Nanobody mutations against a PIN domain-containing protein

The target was a PIN domain-containing protein from Pseudomonadota.

Target sequence: MRIVLDTNAVLDLLHWHNAELDPVARALAGGRARLLCDAACLRELRTVLRYPKFGLDETAGAALYAAYLALIEELPLPEQPDPTLPRCRDREDQKFFDLAVRGHADLLVSRDRAVLRLGRHRLCPPTLKVVAPPALPALLD

Starting nanobody, numbered sequentially along the chain: QLQLVESGGGLVQAGGSMRLSCAASRNIETLIVGWHRQAPGKQRELVAKILLRYPDYADSVKGRFTISRDNTKNTVYLQMNSLKVEDTAVYYCAAESLRNGETYWGQGTQVTVSS

The two are predicted to dock like this:
Amino acid sequence: MRIVLDTNAVLDLLHWHNAELDPVARALAGGRARLLCDAACLRELRTVLRYPKFGLDETAGAALYAAYLALIEELPLPEQPDPTLPRCRDREDQKFFDLAVRGHADLLVSRDRAVLRLGRHRLCPPTLKVVAPPALPALLD
Amino acid sequence: QLQLVESGGGLVQAGGSMRLSCAASRNIETLIVGWHRQAPGKQRELVAKILLRYPDYADSVKGRFTISRDNTKNTVYLQMNSLKVEDTAVYYCAAESLRNGETYWGQGTQVTVSS
């Protein structure tokens, strides 16, 4: 199973240790899943890790970033965005959906209503489910 | 290149306990690390593994075995309690990289459970 996590889901997994992301970690350990990412999504993570609310000094932020790099399969960025894809009302989150489509993801994990709405769009691939973390046990366990 | 060295095996009576250790030559924090075992005449099977703080166990050992690790020592442990004769096997430490799919194996340590 090919999975894209939005930035908040990455932090739930690696920083907050939110138990709702445990199905992802179990699936990774069991060889049943892969995490996908690209340079644009990684850049957002690097930026967000510097926000004061996480209380991470530079060393701890770099360690978390390195830990995520070791968990992912990195896909190349396309030369240009795909203009045919549905538009996310939150423009900063468009990159997660575009990555999920380009990477042939089975799951895009987000709590963001604008991102979740894309999963119901008529142009969303029928093989891609856009879900919030509480749905993960039924899909991964 | 990663080297894994198991220790702690030996002879134990049924109902007893034993702790295995696996020392790694470098940092293993982001690897899937764990233990497999092979009994005589049987195929190697997964016993336990851990990624980050999330352990996973074979059904046959749940509640009896505990995997843990100490990242400051690059070491993984398998605490084995309530041992059964059926647990007799060579136990192998393994580490798998999600990034490139490579798996590294230790040489194995014998565990023998006598009745």
């Amino acid at each position: 199973m090919r999975i894209v996590l939005d930035t908040n889901a990455v932090l739930d997994l690696l920083h907050w240790h939110n138990a709702e992301l445990d199905p992802v970690a179990r699936a990774l350990a069991g060889g049943r899943a892969r995490l996908l990412c690209d340079a644009a999504c990684l850049r957002e993570l690097r930026t967000v890790l510097r926000y004061p609310k996480f209380g991470l000094d530079e060393t701890a932020g770099a360690a978390l970033y390195a830990a995520y790099l070791a968990l992912i399969e990195e896909l190349p960025l396309p030369e240009q965005p795909d203009p045919t894809l549905p538009r996310c009302r939150d423009r900063e989150d468009q990159k997660f959906f575009d990555l999920a489509v380009r990477g042939h993801a089975d799951l895009l994990v987000s709590r963001d209503r604008a991102v979740l709405r894309l999963g119901r769009h008529r142009l969303c691939p029928p093989t891609l489910k856009v879900v919030a973390p509480p749905a993960l046990p039924a899909l991964l366990d | 290149q990663l080297q894994l060295v198991e220790s702690g095996g030996g002879l134990v009576q049924a109902g007893g306990s034993m702790r295995l250790s696996c020392a790694a030559s470098r940092n293993i924090e982001t690897l899937i690390v764990g233990w497999h075992r092979q009994a005589p005449g049987k195929q190697r099977e997964l016993v336990a593994k851990i990624l980050l703080r999330y352990p996973d166990y074979a059904d046959s050992v749940k509640g009896r075995f505990t995997i843990s690790r100490d990242n400051t020592k690059n070491t993984v442990y398998l605490q084995m309690n309530s041992l059964k004769v059926e647990d007799t096997a060579v136990y192998y430490c393994a580490a798998e990289s999600l990034r490139n799919g490579e798996t590294y194996w230790g040489q194995g340590t014998q565990v023998t459970v006598s009745s």

All structures and binding outcomes were computational predictions, untested by experiment.

Round 1. The mutations R53N and Y54N in CDR2 were together predicted to stabilize the complex. Binder R53 had hydrogen-bonded to target L13 and H17, whereas N53 found no lasting partner. N54 kept the tyrosine's hydrogen bond to target D22 and its packing on D22 and A25, and also reached R26, while binder L52 gained contact with target A25. The smaller side chains may have let the loop settle against this helix. This variant became the parent sequence.

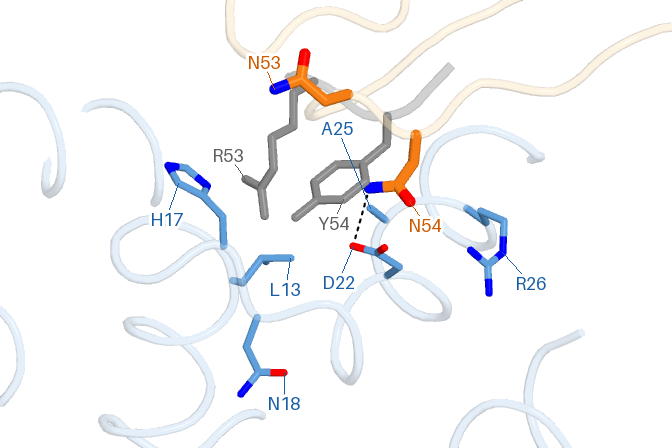
R53N and Y54N near target L13, H17, D22, A25 and R26, with old side chains in gray, new ones in orange and target residues in blue. Only one of the repeated predictions is pictured each time, with dashes for its possible hydrogen bonds; the text goes by what most predictions agree on, which may be fewer bonds.

Round 2. With L51I and N54Y, the nanobody was expected to be a much weaker binder. Binder L51 had rested on target L28 and A29, and N54 had bonded to target D22, but the variant could not be placed reliably. Branching closer to the backbone at position 51 may have disturbed the fit, although neither mutation was tested alone. Both were discarded.

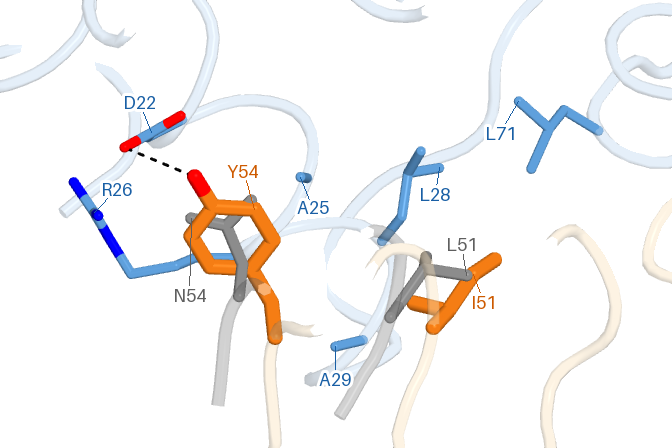
L51I and N54Y beside target D22, A25, R26, L28 and A29.

Round 3. Combining I32L in CDR1 with L98F and R99S in CDR3 was predicted to destabilize the complex severely. In the parent sequence, I32 lay against target A29, while L98 and R99 only grazed the region around target A70. No dependable binding geometry emerged to explain the loss, and the parent sequence was kept.

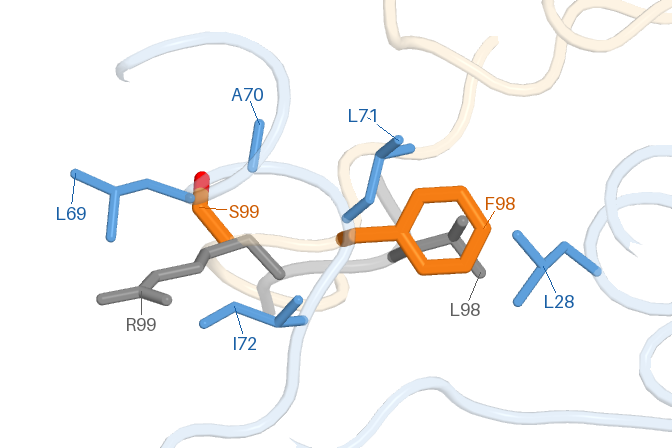
L98F and R99S superimposed on the parent pose, with target L28 and L69 to I72.

Round 4. The single CDR1 mutation L31Y was expected to give a far weaker binder and was dropped. Binder L31 had made no persistent target contact, yet the variant had no well-defined position on the target. The contacts did not explain this, though the larger ring may have altered the loop's shape.

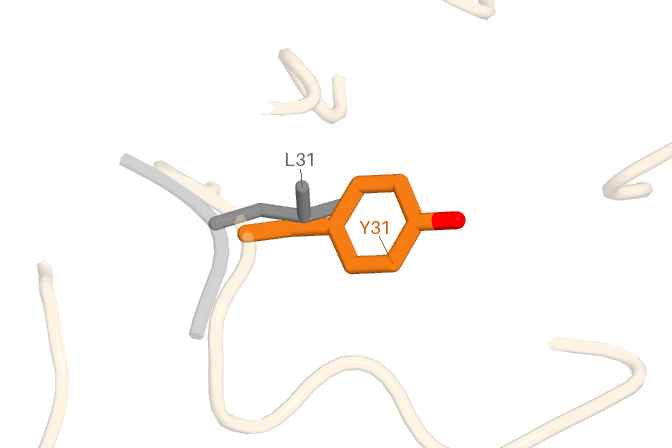
L31Y in the binder, with no target residue near enough to be drawn.

Round 5. I32R was predicted to leave the stability of the complex essentially unchanged. The arginine preserved the packing on target A29 and added a hydrogen bond to the target L28 backbone, while binder L98 gained packing on L28. However, the bonds from binder K49 to the target A29 backbone and from binder N54 to target D22 disappeared. Gains and losses seemed to cancel, and the mutation was not adopted.

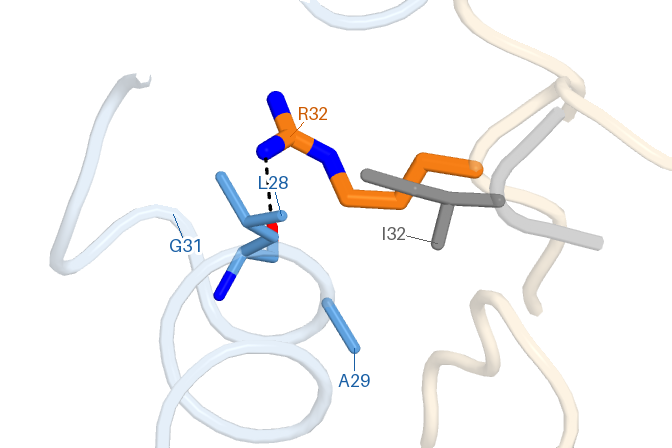
I32R next to target L28, A29 and G31.

Round 6. A variant carrying I32R, L98F and T103D was expected to be a weaker binder. Binder I32 had contacted target A29, L98 had brushed target L28, A70 and L71, and T103 in CDR3 had lacked a steady partner. The new arrangement was too uncertain to interpret. Since I32R alone had been neutral, the cost probably came from the other mutations or from the combination. None was retained.

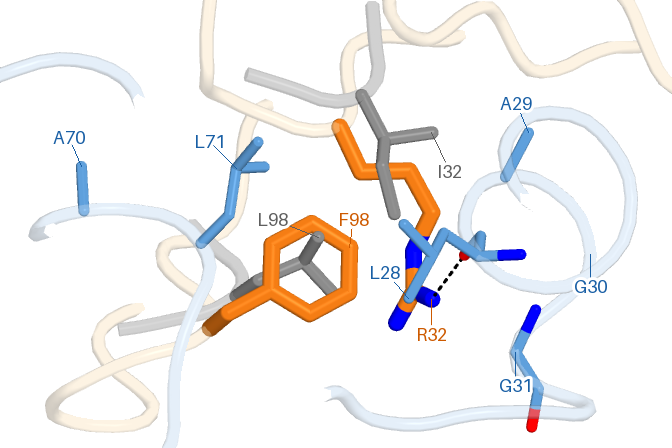
I32R and L98F with target L28 to G31, A70 and L71.

Round 7. T30D in CDR1 was predicted to destabilize the complex greatly and was rejected. The threonine had packed against target A67, A70 and L71, whereas the aspartate variant lacked a credible bound orientation. A charged carboxylate would probably be costly to bury against this nonpolar helical patch.

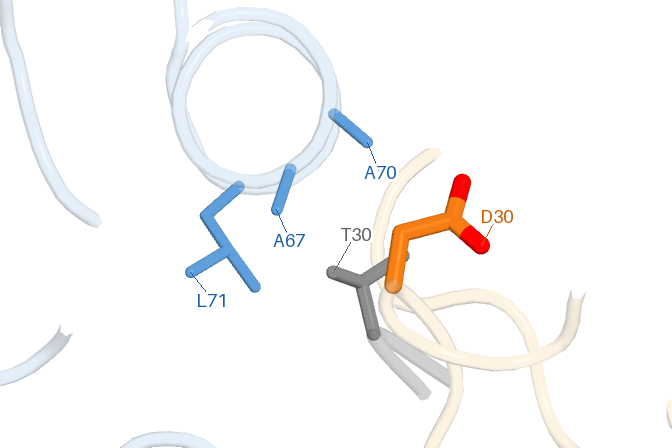
T30D beside target A67, A70 and L71.

Round 8. Together, I32M, L52H and L98D were expected to make a much weaker binder. Binder L52 had sat against target L13, L14 and A25, I32 against target A29, and L98 loosely near target L28 and L71. The variant's contacts could not be assigned with confidence. Placing polar residues against these nonpolar surfaces was a plausible cause, and the parent sequence stood.

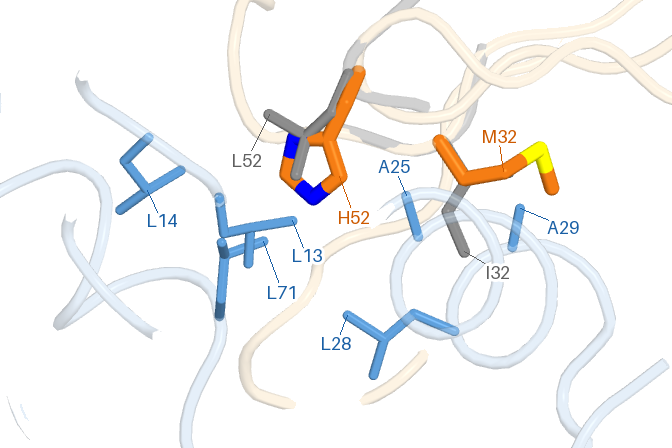
I32M and L52H overlaid on the parent pose, with target L13, L14, A25, L28 and A29.

Round 9. I28V, N53R and N54F were jointly predicted to stabilize the complex substantially. Binder position 28 made no stable contact before or after. Unlike N53, the restored R53 formed a salt bridge with target D22, and F54 gave up the asparagine's hydrogen bond while still covering target D22, A25 and R26. Binder T30 and S97 gained bonds to the backbone of target A67 and A70, respectively, and L98 packed on target L28. Binder I32 lost its packing on target A29, K49 its bond to that residue, and L52 its contact with target L13. A charge pair beside an aromatic contact may have driven the gain, but no mutation was isolated. All three entered the parent sequence.

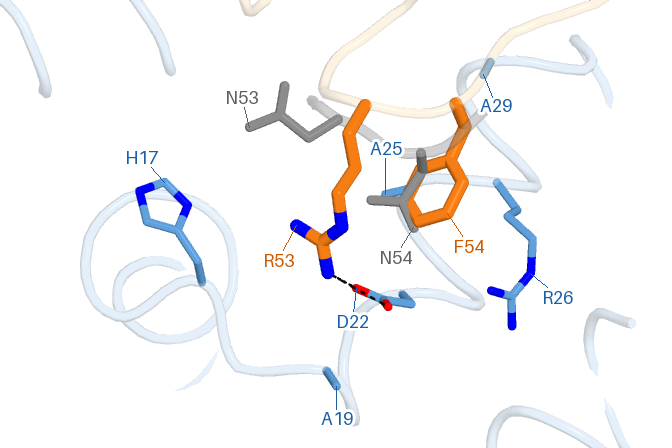
N53R and N54F near target H17, D22, A25 and R26.

Round 10. L98G was expected to produce a far weaker binder and was not kept. The leucine had packed on target L28 and L71 and shared a backbone hydrogen bond with target A70, while glycine only skimmed A70. Removing the side chain probably both emptied a hydrophobic site and loosened CDR3.

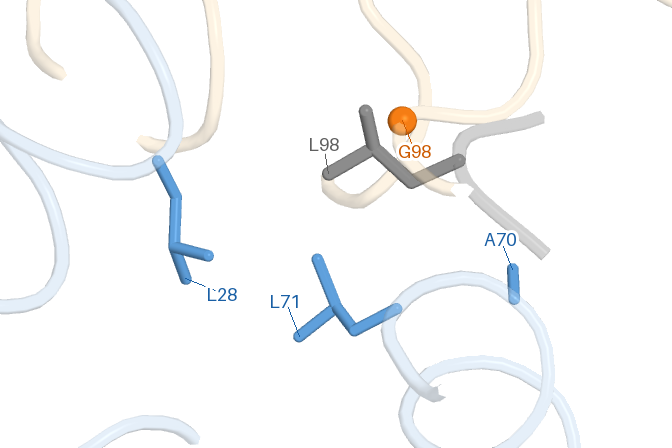
L98G with target L28, A70 and L71.

Round 11. For T30N with L98F, the prediction was a strongly destabilized complex. Binder N30 touched target A67 and A70 but lacked the threonine's bond to the A67 backbone and its packing on L71. F98 still met target L28 and L71, yet binder positions 97 to 99 lost their bonds to the target A70 backbone. Binder L52 also left target A25, although K49 regained its bond to target A29. The loops may have seated less well, and the parent sequence was unchanged.

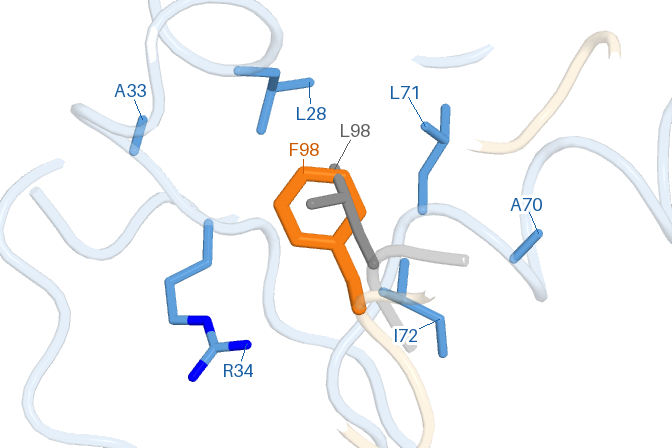
L98F among target L28, A33, R34, A70 and L71.

Round 12. I32R, now in the updated parent sequence, was expected to yield a stronger binder. Whereas I32 had no steady contact, R32 hydrogen-bonded to the backbone of target L28 and A29. Binder K49 bonded to the backbone of target G30, and both K49 and D56 packed against that glycine. Binder T30 and S97 lost their bonds to the target, and L52 its packing on target A25. Arginine plausibly suited the exposed carbonyls at the helix end, though its neutral result in round 5 showed that the benefit depended on context. The mutation was carried forward.

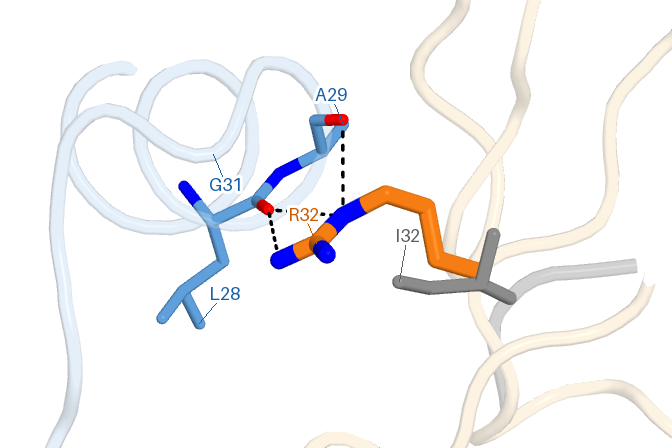
I32R alongside target L28, A29 and G31.

Round 13. The set R32E, L98Y and R99T was predicted to destabilize the complex sharply and was discarded. Binder R32 had bonded to the target backbone, L98 had packed on target L28 and L71, and R99 on target L69. No trustworthy placement remained. Glutamate cannot donate hydrogen bonds to carbonyls, and tyrosine may have been too bulky, but these effects could not be separated.

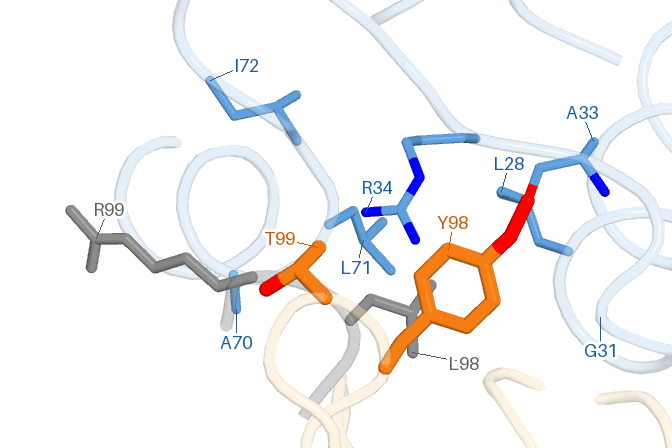
L98Y and R99T near target L28, A70, L71 and I72.

Round 14. L98F alone was expected to give a much weaker binder. Like leucine, phenylalanine contacted target L28 and L71, while binder R32 exchanged its hydrogen bond to target A29 for packing. These small changes did not fully explain so large a loss, although the rigid ring may have fitted the site poorly. Leucine was retained.

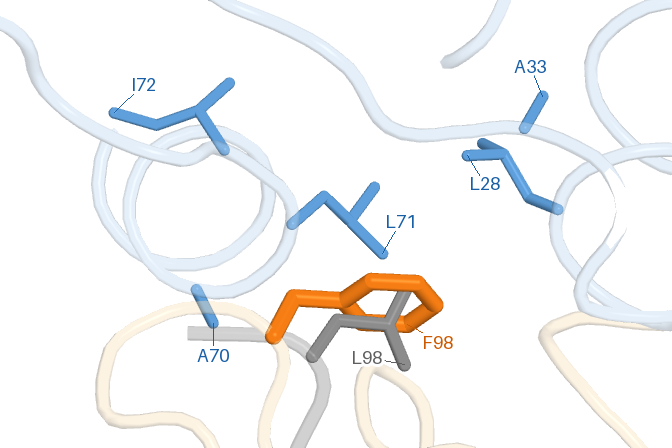
L98F beside target L28, A33, A70, L71 and I72.

Round 15. Pairing R32H with R53I was predicted to destabilize the complex heavily. The two arginines had supplied the bonds to the target L28 and A29 backbone and the salt bridge with target D22, and without them the binding mode was uncertain. Histidine may have been too short, and isoleucine had no charge to pair with aspartate. Neither was adopted.

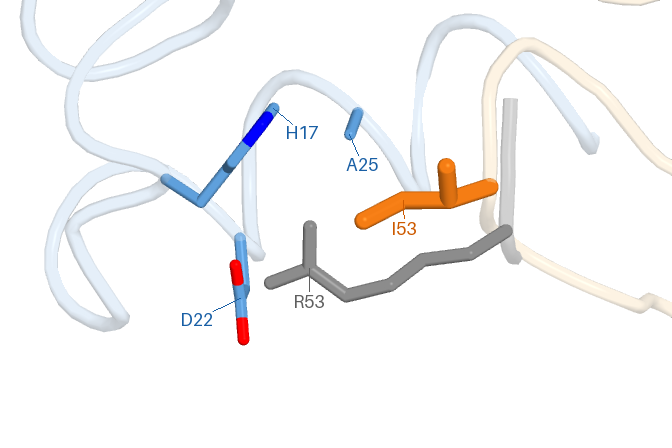
R53I superimposed on the parent pose, with target H17, D22 and A25.

The best design came from round 12 and differed from the start by I28V, I32R and Y54F. It was expected to be a much stronger binder than the starting nanobody, with an interface modelled at moderate confidence.

Final sequence: QLQLVESGGGLVQAGGSMRLSCAASRNVETLRVGWHRQAPGKQRELVAKILLRFPDYADSVKGRFTISRDNTKNTVYLQMNSLKVEDTAVYYCAAESLRNGETYWGQGTQVTVSS

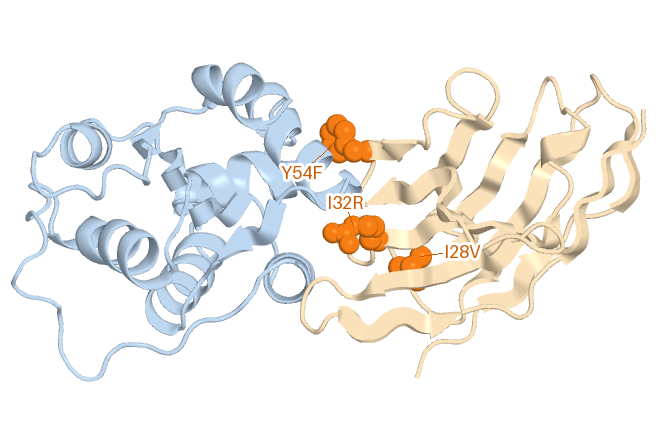
The final complex, with the target in pale blue, the binder in pale orange and side chains differing from the start as orange spheres.

Overall, the predictions favored compact side chains on the target's nonpolar helical surface: binder L51 and L98 against target L28 and L71, and binder T30 against target A67 and L71. Around this patch, they favored long, positively charged side chains, with binder R32 and K49 bonding to the target backbone from L28 to G30 and binder R53 pairing with target D22. The ring of binder F54 lay over target D22, A25 and R26, though its benefit was seen only together with V28 and R53. The predictions argued against glycine or an aromatic ring at binder position 98, aspartate at position 30 and tyrosine at position 31.